Varying a minibinder against a DinB family protein

The target was a DinB family protein from Bacillales.

Target sequence: MLAIQEQQNSTRKHLLSLLDGLSDTQLNWKPNEHTWSIAQVVQHIASVQGGAAKIIQLGLAQEPIFVPRDIPLDEMILDRSKKFNAPERLHPLAEPKTLEQLQEILHNSQEQFIGALGSIEDESLLDKTAPPMPHPAFGHLSTNQWIMAAPLHEQRHIKQIEEIKEQLQLS

Starting binder sequence: SDEDEEEMARIRRNLREFLESARTQSDEDRAFYIDFFAHFLSDLSEPAAPLGDQIRDAYRSADSYDEFAAAVLPLL

A model of the two together, with the target as the first chain:
Amino acid sequence: MLAIQEQQNSTRKHLLSLLDGLSDTQLNWKPNEHTWSIAQVVQHIASVQGGAAKIIQLGLAQEPIFVPRDIPLDEMILDRSKKFNAPERLHPLAEPKTLEQLQEILHNSQEQFIGALGSIEDESLLDKTAPPMPHPAFGHLSTNQWIMAAPLHEQRHIKQIEEIKEQLQLS
Amino acid sequence: SDEDEEEMARIRRNLREFLESARTQSDEDRAFYIDFFAHFLSDLSEPAAPLGDQIRDAYRSADSYDEFAAAVLPLL
Repeated sequence: MLAIQEQQNSTRKHLLSLLDGLSDTQLNWKPNEHTWSIAQVVQHIASVQGGAAKIIQLGLAQEPIFVPRDIPLDEMILDRSKKFNAPERLHPLAEPKTLEQLQEILHNSQEQFIGALGSIEDESLLDKTAPPMPHPAFGHLSTNQWIMAAPLHEQRHIKQIEEIKEQLQLS
Repeated sequence: SDEDEEEMARIRRNLREFLESARTQSDEDRAFYIDFFAHFLSDLSEPAAPLGDQIRDAYRSADSYDEFAAAVLPLL
């Protein structure tokens, strides 16, 4: 459990470093009408991290009868080669966010996730339990697989933020 | 492509199982899972992104879980 907390803390430090020094205009700049701003990507990261905290708790509440499949989560989640512009109607409509607001949003989701990890009393259950409903793309994942997927999802979107920052430099 | 068709078949199968499992969950937990799953489809799967849109639209329009499930099941 300590190793995953360290991985998440390191991932979050990297994300915050990418935001530092950006103006509010840059944070809310959209590369085109069909793509997210950095601010929207950050809000998405936080939303998914808060969701993962809930999913961990629901998984640990289940009977310990689950047998996990071997899934290459790092390969499947980190691959951005099949990316698309997000449909605008599925994403939060952008009210501009300040850097301080984004930092608060990220702080809150980090506290939720790290708090959920810190509340785990019996780590032997992580591979024996799963939340009651499957992941739409991967099927049933163990509680441990959901935990491992969370920092990988953030890392995927860190790469997206780096791509937007590159486009900012060219604009 | 053959890979996209296989991916969609897996996603449809998982969503059918999701609909059945969600039937017994609280309204709060169902809302959380539906939003989370529609979100994941749009983020992780190019061929599934339109289905994620349809699921979210069905959820906004439905007055009950049974109405939502009835709207989504034909898409699967």

All structures and effects on binding described here came from computational prediction, and none was measured in a laboratory.

The first variant carried D53V, in the binder's third helix, where the aspartate rested against target L90. The modelled interface was about as stable as before, so the starting design remained the incumbent, the best design so far. The valine touched target P87, R89 and L90, but this broader contact apparently added little.

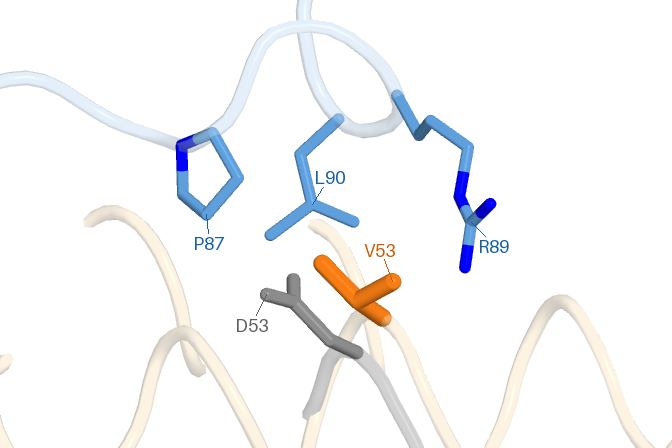
Binder mutation D53V, with the old side chain in gray, the new one in orange, and target P87, R89 and L90 in blue. The close-ups each come from a single predicted structure, whose polar contacts are dashed; the text follows the consensus of the predictions, so the two can differ.

L44F changed a leucine in the loop after the binder's second helix, where it lay against target R156. This variant was predicted to be a comparable hit to the incumbent and was set aside. The phenylalanine reached target I77 and H153 as well as R156, suggesting that the site had room for a ring but no particular need of one.

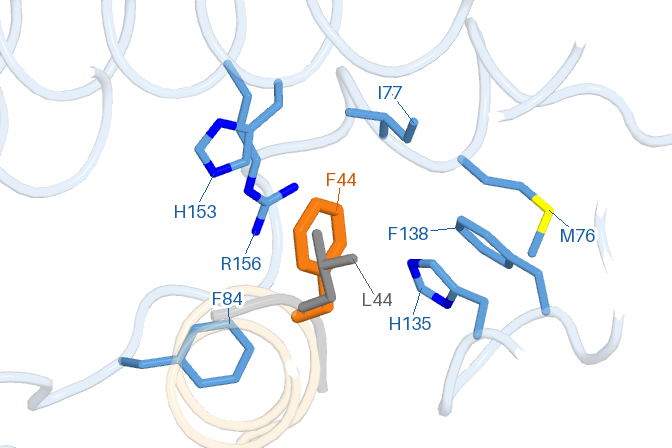
Binder mutation L44F among target residues including I77, H153 and R156.

E3R+F36D altered a first-helix glutamate that grazed target K82 and a second-helix phenylalanine that sat against target V48, G51, I55 and W146. Predicted binding went down, and the pair was dropped. The arginine made no lasting contact, the aspartate only brushed target H44 and V48, and binder F37 lost touch with target M133 and P134. Placing a short, charged side chain on a hydrophobic patch was the likelier cause, although neither mutation was tried alone.

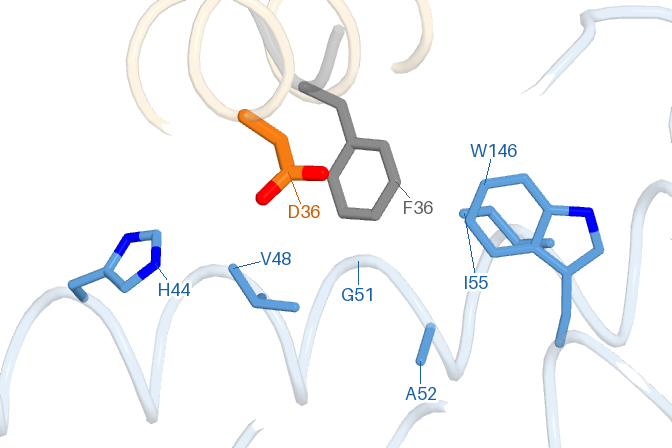
Binder mutation F36D with target H44, V48, G51, I55 and W146.

F32K replaced a second-helix ring that lay across target G51, K54 and I55. With lysine in the binder, computed affinity fell, so the phenylalanine stayed. The lysine touched only target K54, and although some contacts formed elsewhere, binder F37 and F40 lost hydrophobic ones. The mutation probably gave up useful nonpolar surface while bringing like charges together.

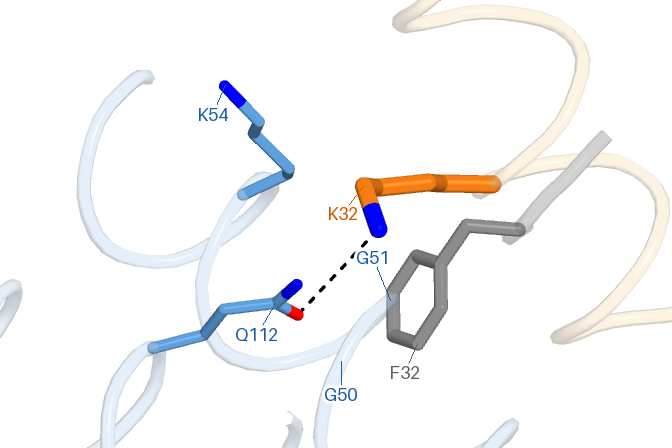
Binder mutation F32K, with the old binder overlaid on the new pose, near target G51, K54 and Q112.

F37R+R60Y changed a second-helix phenylalanine that nestled against the target loop from M133 to P136, along with a third-helix arginine that had no regular target partner. The predicted consequence was greatly weakened binding, and the pair was rejected. No reliable bound arrangement emerged, so there were no new contacts to examine. A charge at binder position 37 may have suited that largely nonpolar loop poorly, but R60Y could also have contributed.

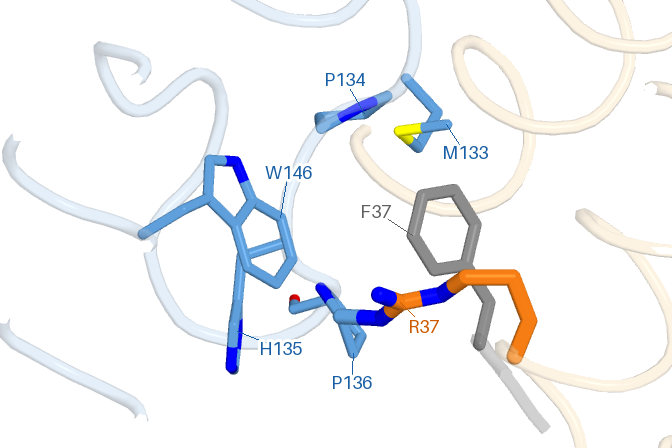
Binder mutation F37R with target M133, P134, H135, P136 and W146.

F37W put a larger ring in place of the same phenylalanine, against target M133 to P136. Grafting it onto the incumbent left the modelled grip essentially unchanged, and it was not kept. The tryptophan touched target M133 and P136 and hydrogen-bonded to the backbone of P134, while binder E46 parted from target F84. Another aromatic side chain seemed able to do the same job, with no net gain from the hydrogen bond.

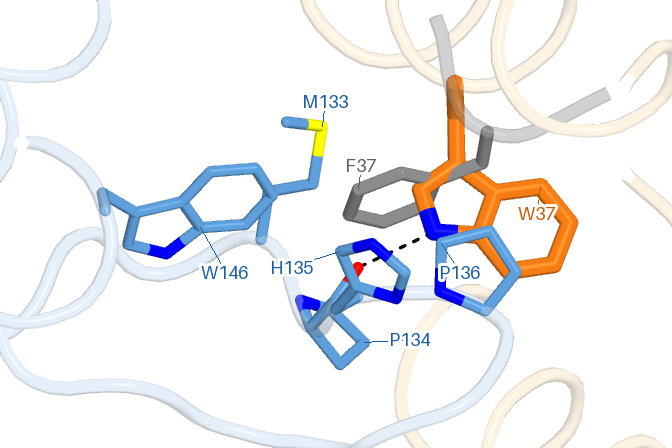
Binder mutation F37W beside target M133 to P136 and W146.

H39L replaced a second-helix histidine that leaned on target H44 and hydrogen-bonded to it. The interface was predicted to be more stable, and this variant became the incumbent. The leucine gave up the hydrogen bond but spanned target H44, S47 and V48. Binder A22, F32 and S42 also picked up contacts with target M133, L58 and L90, respectively. A nonpolar side chain probably fitted this face of the target helix better, and it would cost less to remove from water than histidine.

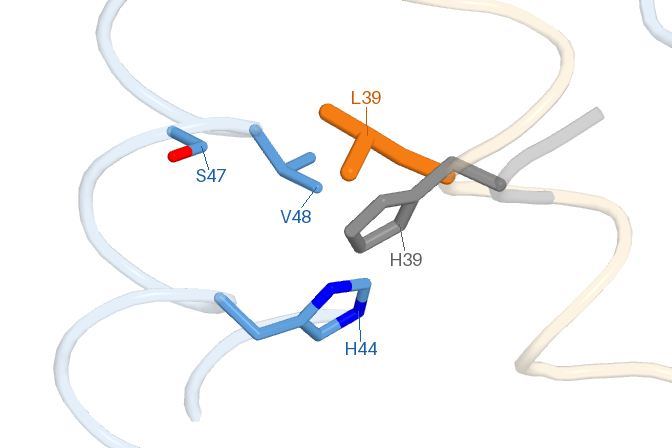
Binder mutation H39L with target H44, S47 and V48.

N14H+D53H was built on the H39L design. Binder N14, in the first helix, touched target P136 and hydrogen-bonded to its backbone, while binder D53 now formed a salt bridge with target R89. The variant was a comparable hit in the predictions, and the incumbent stood. Binder H14 bonded to the backbone of target H135 and P136 and reached F138 and G139, whereas binder H53 lay against target R89 and L90 without the salt bridge. A gain may have offset a loss, or both mutations may have been neutral.

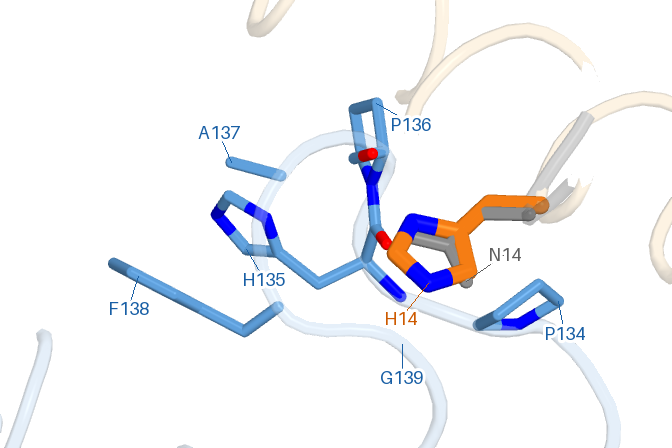
Binder mutation N14H along the target loop from P134 to G139.

F40L changed a second-helix phenylalanine in contact with target V48, H135, P136 and W146. Predicted binding went up sharply, making H39L+F40L the incumbent. The leucine kept target V48, P136 and W146 but no longer touched H135. Binder S21 and F36 gained contacts with target P132 and M133, respectively, while binder A22 and S42 lost those they had recently acquired. The contacts alone did not explain so large an effect, though the smaller side chain may have relieved crowding and let the helix settle more comfortably.

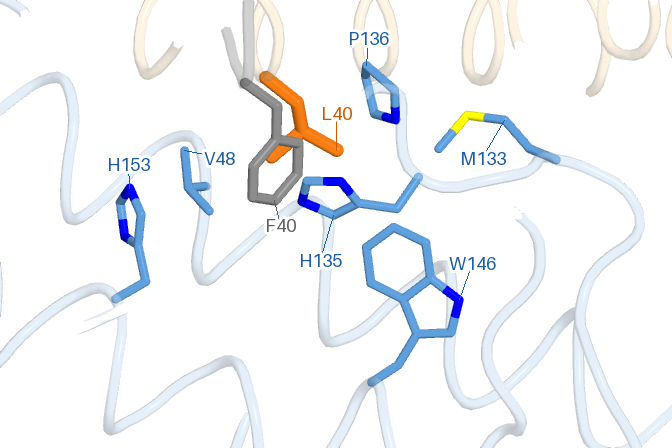
Binder mutation F40L among target residues including V48, H135, P136 and W146.

E17Q removed the charge from a first-helix glutamate that hydrogen-bonded to target H140. With glutamine in the binder, expected affinity held, and the incumbent was retained. The new side chain only skimmed target P134 and H140, so the original bond was probably worth little, as is common where water competes for polar groups.

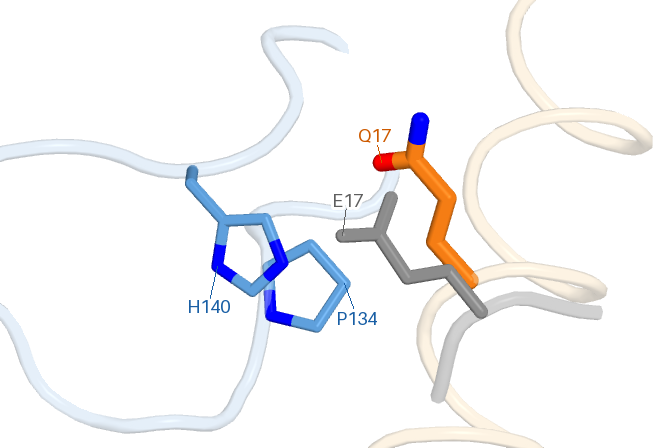
Binder mutation E17Q with target P134 and H140.

F37Y added a hydroxyl to the binder ring that, in this incumbent, touched target M133 and P136. The computed consequence was preserved binding, and the mutation was not carried forward. The tyrosine also met target P134, but binder S21 and L44 lost their contacts with target P132 and A137. As with tryptophan, keeping an aromatic face against the loop appeared to be enough.

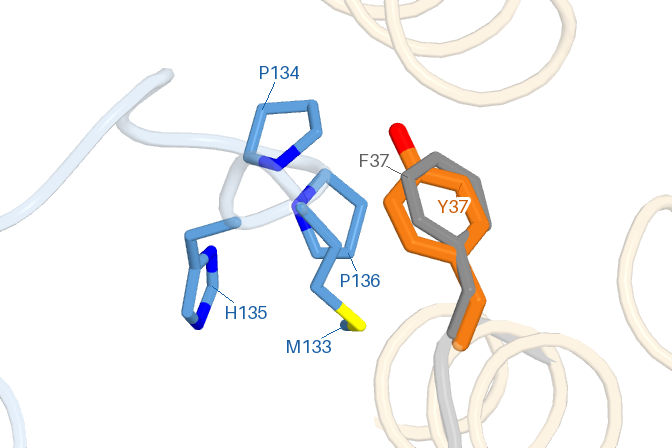
Binder mutation F37Y with target M133, P134, H135 and P136.

L44A shortened the binder's loop leucine, which by then rested on target A137. Grafting it onto the incumbent left the predicted grip about the same, so the leucine stayed. The alanine made only glancing contact with target F84, and binder D57 gained a salt bridge with target R89. Since both a larger and a smaller residue had been tolerated, this binder position probably contributed little.

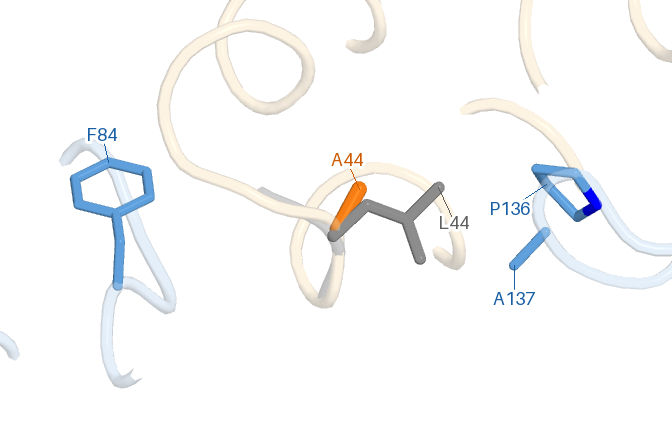
Binder mutation L44A with target F84, P136 and A137.

L15T+A22I changed two first-helix residues, neither in sustained contact with the target. The modelled interface was more stable, and the pair joined H39L+F40L in the incumbent. Neither new residue made sustained contact either. Binder N14 lost a hydrogen bond to the backbone of target H135, and binder S21 lost its hold on target P132, so the contacts did not account for the gain. A shift in how the first helix sat within the binder was one possibility, and neither mutation could be credited alone.

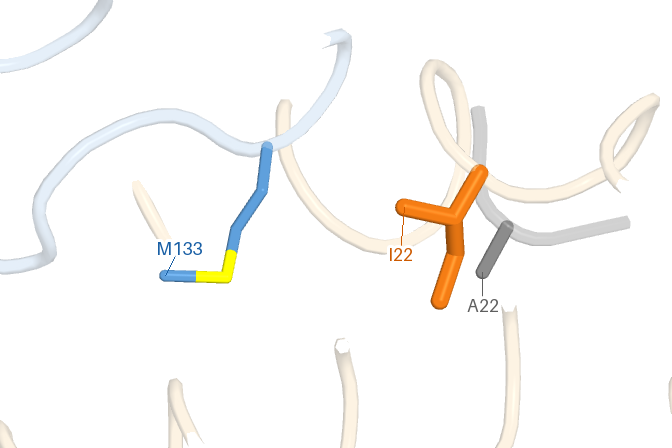
Binder mutation A22I with target M133.

I11V+F37Y trimmed a first-helix isoleucine that brushed target P136 and again replaced the ring lying against target M133, P134 and P136. The variant was predicted to be a comparable hit and was not adopted. Both new residues kept their predecessors' contacts, while binder E7 gained a salt bridge with target K82 and binder L44 left target A137. These conservative mutations seemed to preserve the existing fit.

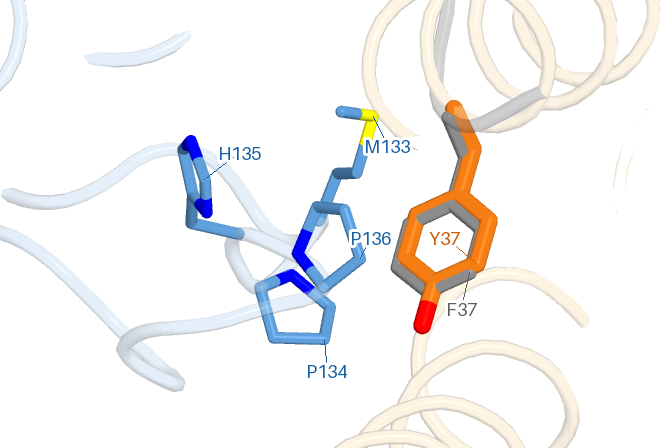
Binder mutation F37Y beside the target loop from M133 to P136.

Y33F removed the hydroxyl from a second-helix tyrosine that lay against target I55, L58, P132 and M133. Predicted binding stayed put, and so did the incumbent. The phenylalanine touched the same residues, which suggested that the ring supplied the useful contact and the hydroxyl was dispensable.

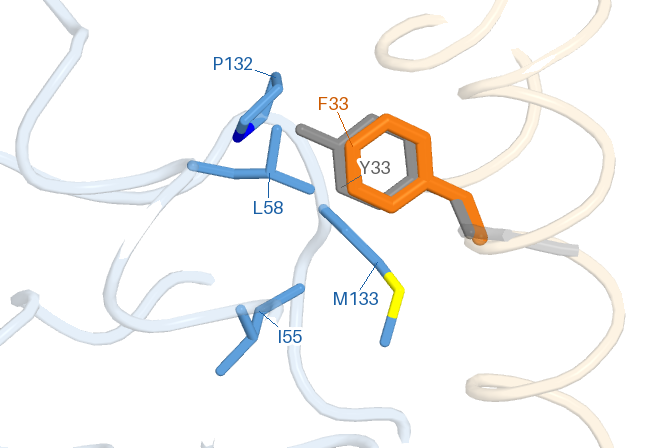
Binder mutation Y33F with target I55, L58, P132 and M133.

R10E reversed the charge of a first-helix residue that lightly touched target P136 and A137. With glutamate in place, computed affinity held, and the mutation was left out. The new side chain grazed the same uncharged residues, so this position was probably too peripheral for its charge to matter.

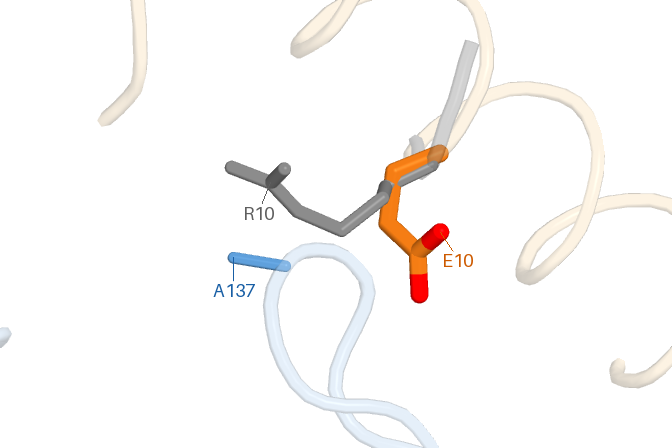
Binder mutation R10E with target A137.

The best design overall was L15T+A22I+H39L+F40L. It was predicted to bind far better than the starting design, and its interface was modelled with confidence.

Final binder sequence: SDEDEEEMARIRRNTREFLESIRTQSDEDRAFYIDFFALLLSDLSEPAAPLGDQIRDAYRSADSYDEFAAAVLPLL

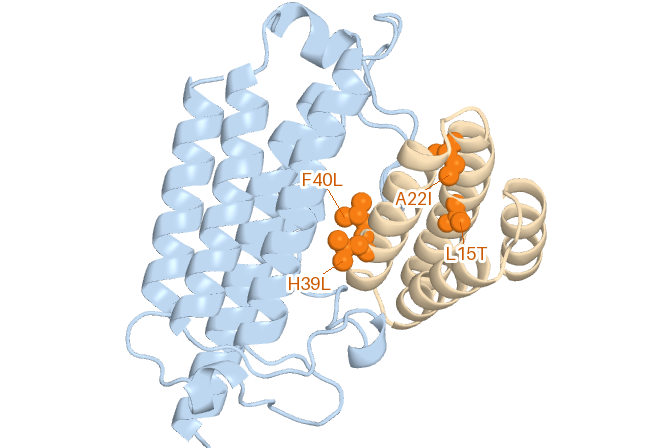
The whole final complex, with the target in pale blue, the binder in pale orange, and the side chains that differ from the start as orange spheres.

Against this target, the predictions favored a hydrophobic face on the binder's second helix, laid against target V48, G51, I55, L58 and W146 and the loop from P132 to P136. Aromatic rings suited binder positions 32, 33, 36 and 37, with phenylalanine or tyrosine serving at 33 and either of those or tryptophan at 37. Leucine was preferred over histidine at 39 and strongly over phenylalanine at 40, so fit seemed to count for more than bulk. Threonine at 15 and isoleucine at 22 were favored as a pair, without steady contact with the target.

Polar contacts surrounded this core. Binder D43 hydrogen-bonded to target H44, H153 and H157 and formed a salt bridge with target R156, although its importance was never tested by mutation. Binder positions 10, 11, 14, 17, 44 and 53 accepted the substitutions tried, and extra contacts there brought no clear predicted benefit. What the predictions argued against was charge in the aromatic core: every variant with a charged residue at binder position 32, 36 or 37 fared worse, though only at 32 was that change tested alone.